# Mutating a minibinder against a pyridoxal-phosphate dependent enzyme

The target is a pyridoxal-phosphate dependent enzyme from an Anaerolineae bacterium.

Target sequence: MPSATSNHLPGLRCQTCGTQYDIDAPIWACRCGGLLDAEVAPIFPVDSLAVRPATLWRYREALPLHPGTRPVSLGESMTPLLAVNAGDFKIYLKIDHLLPTGSFKDRGAAILLTKMRELGVTSAVEDSSGNAGAAIAAYAAAAGVSASIYVPASAPPAKMAQIRLFGARLVAVEGSRENTTAAAQAEAQQSYYASHVRNPFFLEGTKTAAFEVWEQLGRRVPDWIITPVGHGTMLLGLFNGFRHLVQAGVTGKLPRLIGIQTANCAPLVAAWETNPQSLPQVARNDTIADGIAIARPPRWRQIVAAVRESKGYIAAVDDTAIWNAFNRWSRRGIAVEPTAASGLAFLDQWNTGGGPRAGATVVVMLTGSALKTPVKILNRT

Starting minibinder, 65 residues: SIEAVLELIEVIIRLWAEDSEELARQARAGDPDARAEMAEMAEWYGDLLEYYGWRLEKAIRRALQ

Modelled complex:
């Protein structure tokens, strides 16, 4: 008698209890309250790529979408992979800050909103005052979906500028950040939770960055990928994408992932270093890399496991190093926000210490544009 | 702190020794991939010790300020 589990792909699986759901179920969490991941058959369109447009949609067989689905698109192209000379090893910058709203979050929003249109969802909720809120707002507008973006009442008005620009409803919530999340989740019960943190289809979008890196390196896996890590959506996307390529028989190895936190809020470094049963409590101190200042990332177990399986590690950089990298790389024409500059800060320190071994290929993910943070530019002279 | 970084280095060395014993066991049992896995393991633990060595140097500089 064939196993029912072998016929469930594509599908959703709970990371806590293992319960499986139909890929088209209009859910974002397990009945047990656990986080869901999408599981996709390990199919990859190697022989078709040469004739396809240079967009993330070229990889559509690797995505949990109906074969005939029409993308929700803002014209997102494959982002550049820029080579930078660095002595005896090869550094590449993945220029995701050139995506339509200025950050890698657009990858997640594109897939998530396309899936929502497949499901007939017409309204959605997200709780983010930053790049995820902007991306969800933009792609909801493109999809004709009504978006409500929940933010703390204390959030600076400048951070919400893109969200307002795209016409989303901003809902300011008094009190703690946990109040903001609770209010968003309560409204989501009557609509849909388009959470970059909890919705599994967002990660299916960010995994396309892995496919692009692999293709742009001449169908090779880099030795290292350095990425900022807050909630872990880029890191987990990269891990899931390269795992997909391994499972499809396209490559035989994973890149070593280095996750970068701010020293002012580094729970993943603490979890990595102590291998605990529960997430260590850490301070959430002020930092210029506010996009990664996440004290309690819900997917922390998956992040640590992905880093360990890839044979990488998790490190922290302080604000002085981040600001120095922001300034140094801006003067080379690389204008990323301070959060994205955290990966460049780590790279700069690593190069000072002699760098990786000769011949190593290193990719640094550039996750968001400096142009989204003009106040920070003006305050640092 | 210096002490905290030294404790992490000690843990890494212990884990490397434990993993080496396991791979030696697999090689004696005839696992054809054990040599390649030993090389990959040595590279990973070497990279970890280099990173924490740099962390130790940084901690020492702070203590001297």
């Amino acid at each position: 008698m064939p196993s029912a589990t072998s016929n469930h792909l594509p599908g959703l699986r709970c990371q806590t209890c293992g319960t499986q759901y139909d890929i088209d179920a209009p859910i974002w969490a397990c009945r047990c309250g656990g986080l869901l991941d999408a599981e996709v058959a390990p199919i990859f369109p190697v022989d078709s790529l040469a004739v396809r447009p240079a967009t993330l949609w070229r990889y559509r067989e690797a995505l949990p979408l109906h074969p005939g689905t029409r993308p929700v698109s803002l014209g997102e192209s494959m982002t550049p992979l820029l080579a930078v000379n660095a002595g005896d090893f090869k550094i590449y910058l993945k220029i995701d800050h050139l995506l339509p709203t200025g950050s890698f979050k657009d990858r997640g929003a594109a897939i998530l909103l396309t899936k929502m249109r497949e499901l007939g969802v017409t309204s959605a909720v997200e709780d983010s005052s930053g790049n995820a809120g902007a991306a969800i707002a933009a792609y909801a507008a493109a999809a004709g979906v009504s978006a409500s973006i929940y933010v703390p009442a204390s959030a600076p008005p400048a951070k919400m500028a893109q969200i307002r620009l795209f016409g989303a409803r901003l809902v300011a919530v008094e009190g703690s950040r946990e109040n903001t999340t609770a209010a968003a989740q309560a409204e989501a019960q009557q609509s849909y939770y388009a959470s970059h943190v909890r919705n599994p289809f967002f990660l299916e979008g960010t995994k396309t960055a892995a496919f692009e890196v692999w293709e742009q390196l001449g169908r090779r896996v880099p030795d290292w990928i350095i990425t900022p890590v807050g909630h872990g959506t880029m890191l987990l996307g990269l891990f899931n994408g390269f795992r997909h390529l391994v499972q499809a028989g396209v490559t035989g190895k994973l890149p070593r992932l280095i996750g970068i936190q701010t020293a002012n809020c580094a729970p993943l470094v603490a979890a990595w270093e102590t291998n605990p049963q529960s997430l260590p409590q850490v301070a959430r101190n002020d930092t210029i890399a506010d996009g990664i200042a996440i004290a309690r990332p819900p997917r922390w177990r998956q992040i640590v496991a992905a880093v360990r399986e890839s044979k990488g590690y998790i490190a922290a950089v302080d604000d002085t190093a981040i600001w120095n990298a922001f300034n140094r790389w801006s003067r080379r024409g690389i204008a990323v926000e301070p959060t994205a500059a955290s990966g460049l800060a780590f790279l700069d320190q690593w190069n000072t210490g002699g760098g990786p071994r000769a011949g190593a290929t290193v990719v640094v993910m550039l996750t968001g544009s400096a142009l989204k943070t003009p106040v920070k530019i003006l305050n640092r002279t | 702190s210096i002490e905290a970084v030294l404790e992490l280095i000690e843990v890494i060395i212990r884990l490397w020794a434990e993993d080496s014993e396991e791979l030696a066991r697999q090689a004696r049992a005839g696992d054809p991939d054990a040599r390649a896995e030993m090389a990959e393991m040595a590279e990973w633990y070497g990279d970890l010790l280099e990173y924490y060595g740099w962390r130790l140097e940084k901690a020492i500089r702070r203590a001297l300020q």

The site centers on target strands carrying Trp224, Tyr313 and Ala315, with Phe346 alongside. Around this largely nonpolar patch lie the basic Arg256, Arg308, Lys311 and Arg357, and the acidic Glu273. The binder engages it mainly through helix 2, with Leu8 reaching in from helix 1. Below, every residue numbered above 200 belongs to the target, and the rest to the binder.

All structures and binding effects here are computed, not measured. Each mutant is built on and compared with the template, the best design so far.

## Glutamate 43 to tyrosine, lysine 58 to arginine

Both positions lie in helix 2. Glu43 rests against Arg256 and forms salt bridges with it and Arg357, while Lys58 only grazes Gln349. What these mutations do to predicted binding is weaken it severely, and the template stays.

The mutant cannot be placed reliably on the target. Since lysine to arginine preserves charge, the likelier cause is putting a bulky, neutral ring where a carboxylate met the target's arginines.

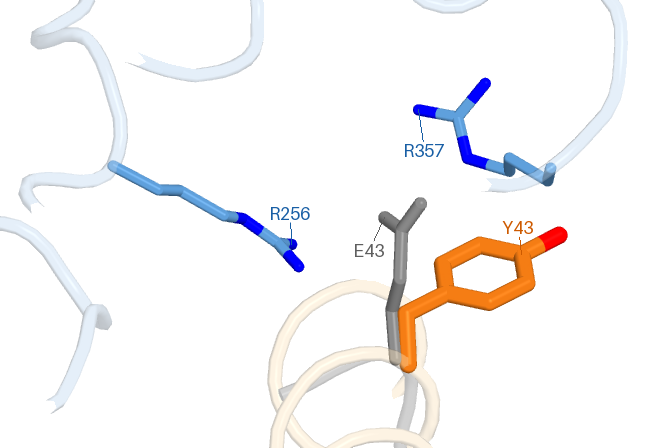
Glutamate 43 to tyrosine, overlaid on the template's pose near Arg256 and Arg357, with the old side chain gray, the new one orange and target residues blue. Only one of the repeated predictions is pictured each time, with dashes for its possible hydrogen bonds; a bond that most other predictions lack is treated as absent in the text.

## Glutamate 40 to glutamine, arginine 55 to glutamine

Along helix 2, Glu40 leans on Lys311 and Arg55 forms a salt bridge with Glu273. On this prediction, the two glutamines would make binding much weaker, so neither is kept.

No dependable bound structure emerges. Glutamine can hydrogen bond but carries no charge, so the pair probably gives up electrostatic attraction on both sides of the site.

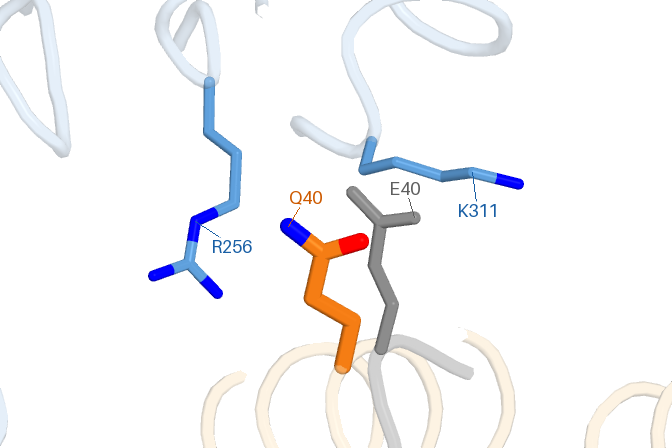
Glutamate 40 to glutamine, beside the target's Arg256 and Lys311.

## Leucine 8 to glycine, aspartate 47 to glutamate

Leu8 touches Glu273, while Asp47 in helix 2 sits against Trp224 and pairs with Arg256. With these mutations, the design is predicted to be a far poorer binder than the template, and it is set aside.

Its position on the target is uncertain. Glycine removes a side chain and tends to destabilize helices, and the longer glutamate may crowd Trp224. Either could be responsible.

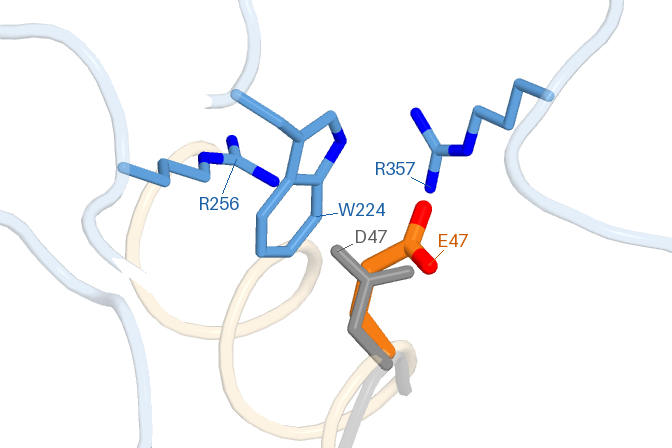
Aspartate 47 to glutamate, with the target's Trp224, Arg256 and Arg357.

## Isoleucine 13 to alanine, alanine 36 to glutamate

Neither Ile13 in helix 1 nor Ala36 in helix 2 makes lasting contact with the target. Predicted affinity after these mutations is essentially unchanged, and the template is retained.

The new side chains also stay off the target, which plausibly explains the indifference. Glu40 loses its contact with Lys311, at no evident cost.

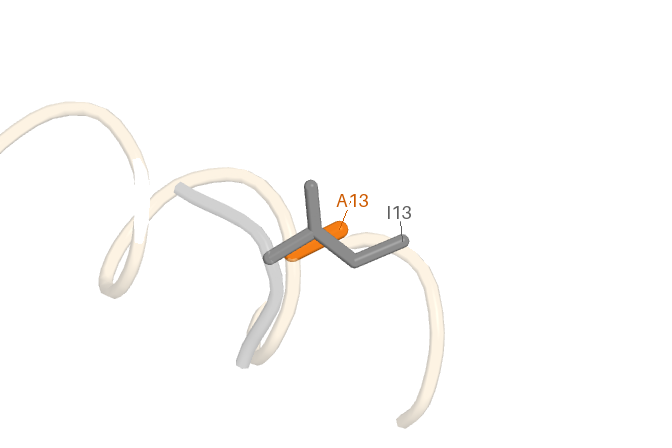
Isoleucine 13 to alanine, with no target residue near enough to draw.

## Leucine 8 to isoleucine, glutamate 50 to arginine

Leu8 lies against Glu273, and Glu50 in helix 2 just brushes Gly355 in a target loop. Once these mutations are introduced, the design is predicted to bind much more tightly, and it becomes the template.

Ile8 keeps the Glu273 contact, and Arg50 settles against Gly354. Nearby, Trp54 gains contact with Gly354 and hydrogen bonds to the side chain and backbone of Thr352, although Glu43 loses its bridge to Arg357. A closer fit to this glycine-rich loop, whose backbone is easy to approach, probably explains the gain, but neither mutation is tested alone.

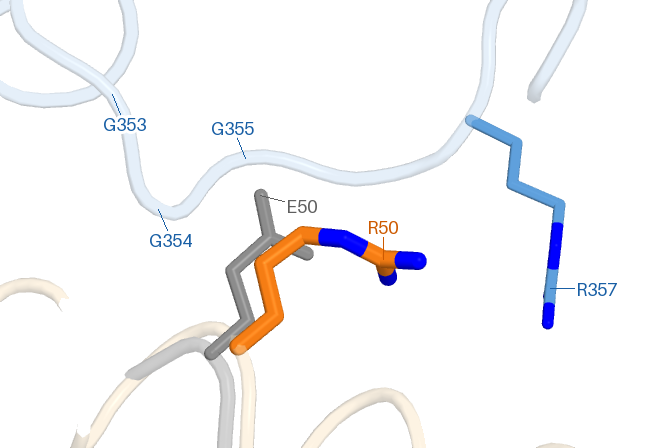
Glutamate 50 to arginine, by the target's Gly353, Gly354, Gly355 and Arg357.

## Methionine 41 to asparagine, aspartate 47 to serine

Met41 in helix 2 has no consistent partner on the target, whereas Asp47 touches Trp224 and bridges to Arg256. If both mutations are applied, binding is expected to go up, so both are carried forward.

Asn41 hydrogen bonds to Lys311, and Ser47 stays against Trp224 without the salt bridge. Arg256 gains a partner in Glu40, through a salt bridge and a hydrogen bond to the binder's backbone, while Trp44 now presses on Gly312. These new interactions seem to outweigh the lost ion pair.

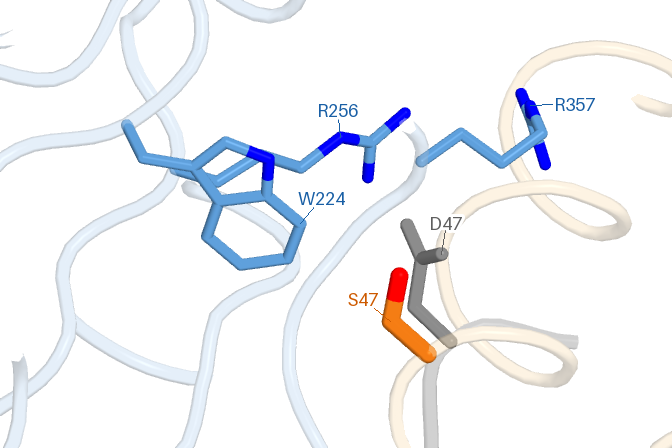
Aspartate 47 to serine, with the target's Trp224, Arg256 and Arg357.

## Isoleucine 8 to phenylalanine, glutamate 40 to tyrosine

Ile8 touches Glu273, and Glu40 engages both Arg256 and Lys311. What the two aromatic substitutions do to modelled binding is weaken it, and the template stands.

Phe8 reaches Trp272 as well as Glu273. Tyr40 lies against Arg256 and Lys311, keeps the backbone hydrogen bond and adds one to the backbone of Leu254, but cannot form a salt bridge. Elsewhere Glu43 regains Arg357, while Trp44 loses Arg308 and Trp54 loses its bond to the Thr352 backbone. The added surface apparently fails to repay the missing charge and the disturbed tryptophans.

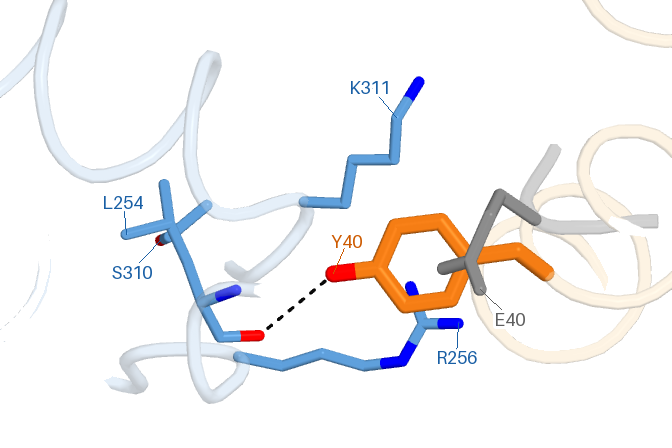
Glutamate 40 to tyrosine, among the target's Leu254, Arg256, Ser310 and Lys311.

## Glutamate 37 to isoleucine, tyrosine 52 to lysine

In helix 2, Glu37 forms a salt bridge with Lys311, and Tyr52 both rests on and hydrogen bonds to Glu273. On this prediction, the pair would make binding far weaker, and it is dropped.

There is no trustworthy pose to inspect. Isoleucine cannot pair with Lys311, and although lysine might attract Glu273, a flexible chain may be a poor substitute for a ring that holds its hydroxyl in place.

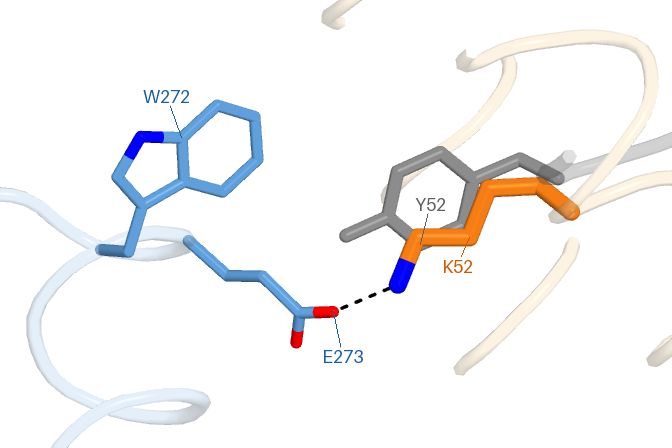
Tyrosine 52 to lysine, near the target's Trp272 and Glu273.

## Isoleucine 8 to methionine, tyrosine 51 to valine

Ile8 meets Glu273, while Tyr51 in helix 2 covers Tyr313, Ala315 and Phe346. These mutations give what is predicted to be a much poorer binder than the template, so they are not retained.

The binding mode is unresolved. Valine is probably too short to cover the nonpolar patch, and its branching suits a helix poorly, though a contribution from Met8 cannot be excluded.

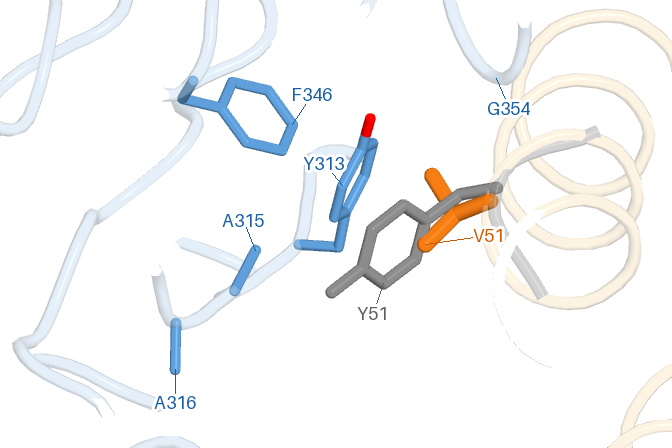
Tyrosine 51 to valine, overlaid on the template's pose by the target's Tyr313, Ala315 and Phe346.

## Tryptophan 44 to aspartate, tryptophan 54 to histidine

Both tryptophans project from helix 2. Trp44 nestles among Trp272, Arg308, Lys311 and Gly312, hydrogen bonding to the backbone of the last two. Trp54 lies along Gln349, Gly353 and Gly354 and bonds to Thr352. Computed affinity after these mutations is sharply reduced, and the template is unchanged.

The mutant finds no convincing placement. An indole combines a broad nonpolar face with a hydrogen bond donor. Aspartate offers neither and histidine is much smaller, so both changes may contribute.

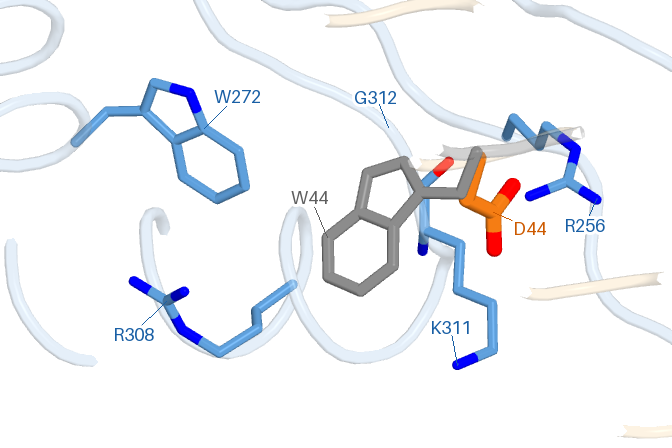
Tryptophan 44 to aspartate, overlaid on the template's pose near the target's Trp272, Arg308, Lys311 and Gly312.

## Valine 5 to isoleucine, alanine 34 to serine

Val5 in helix 1 and Ala34 in helix 2 have no stable target contacts. Once they are mutated, the design is predicted to bind neither appreciably more tightly nor more weakly, and the template stays.

Neither new residue engages the target, so these modest changes appear simply to be tolerated.

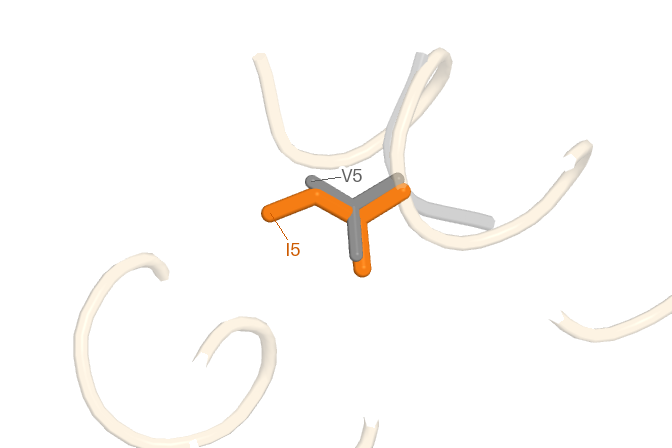
Valine 5 to isoleucine, with no target residue close enough to show.

## Glutamate 40 to aspartate, serine 47 to alanine

Glu40 bridges to Arg256 but only leans on Lys311, and Ser47 touches Trp224. If these mutations are applied, binding is expected to rise, and this mutant becomes the template.

Asp40 keeps the backbone hydrogen bond and forms salt bridges with both Arg256 and Lys311, while Ala47 remains against Trp224. The shorter acid seems better placed between the basic groups. Alanine may also help, since it favors helices and suits a nonpolar neighbor.

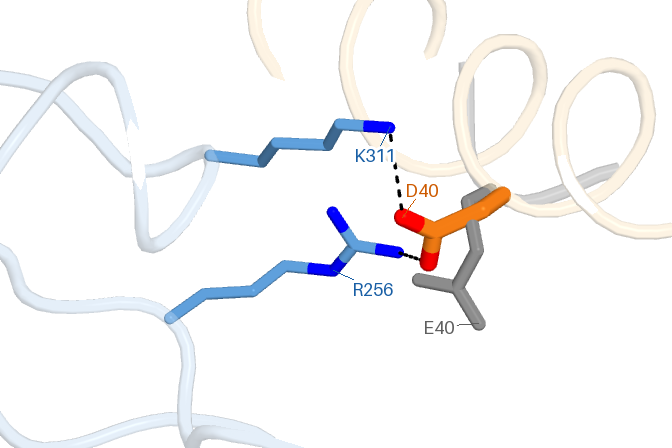
Glutamate 40 to aspartate, with the target's Arg256 and Lys311.

## Tyrosine 51 to arginine, arginine 55 to lysine

Tyr51 spans Tyr313, Ala315 and Phe346, and Arg55 pairs with Glu273. With these mutations, the design is predicted to be a poorer binder than the template and is not adopted.

Arg51 still touches Tyr313 and Phe346 and hydrogen bonds to Gln349, but loses Ala315. Lys55 preserves the salt bridge, and Arg50 gains a hydrogen bond to the Gly355 backbone. A charged chain probably covers the nonpolar patch less well than a ring, though lysine may also be a weaker partner for Glu273.

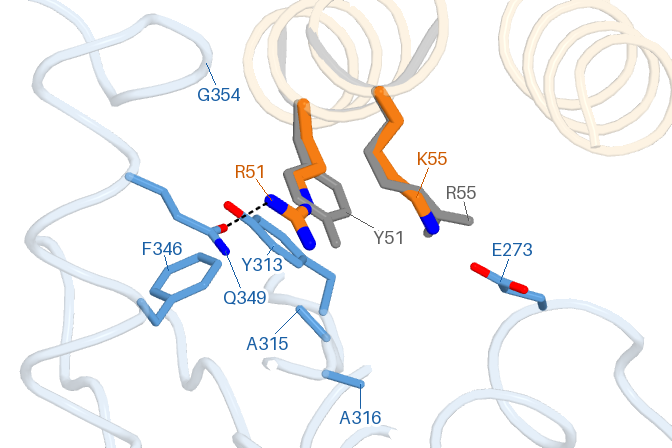
Tyrosine 51 to arginine and arginine 55 to lysine, with the target's Glu273, Tyr313, Ala315, Phe346 and Gln349.

## The resulting design and what the target favors

The best design is the mutant that introduces Asp40 and Ala47, and it inherits Ile8, Asn41 and Arg50. It is predicted to bind far better than the start, through a confidently modelled interface.

Final sequence: SIEAVLEIIEVIIRLWAEDSEELARQARAGDPDARAEMADNAEWYGALLRYYGWRLEKAIRRALQ

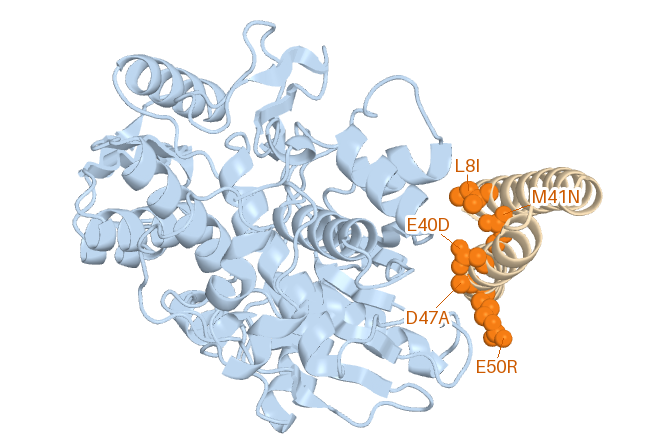
The whole final complex, with the target pale blue, the binder pale orange and side chains that differ from the start as orange spheres.

The predictions favor a helix with large aromatic side chains along its binding face: Trp44 beside Trp272 and Gly312, Tyr51 over Tyr313, Ala315 and Phe346, and Trp54 at Thr352 and the adjoining loop, with Arg50 nearby. Position 47, facing Trp224, appears to do best when small.

Around that core, they favor complementary charges and hydrogen bonds. Glu37, Asp40, Asn41 and Glu43 meet the target's Arg256 and Lys311, while Tyr52, Arg55 and the aliphatic Ile8 surround Glu273.

Because the mutations come in pairs, these individual preferences remain inferences. Together, the predictions argue against shrinking the aromatics or replacing them with charged residues, and against removing the charges at positions 37, 40, 43 and 55.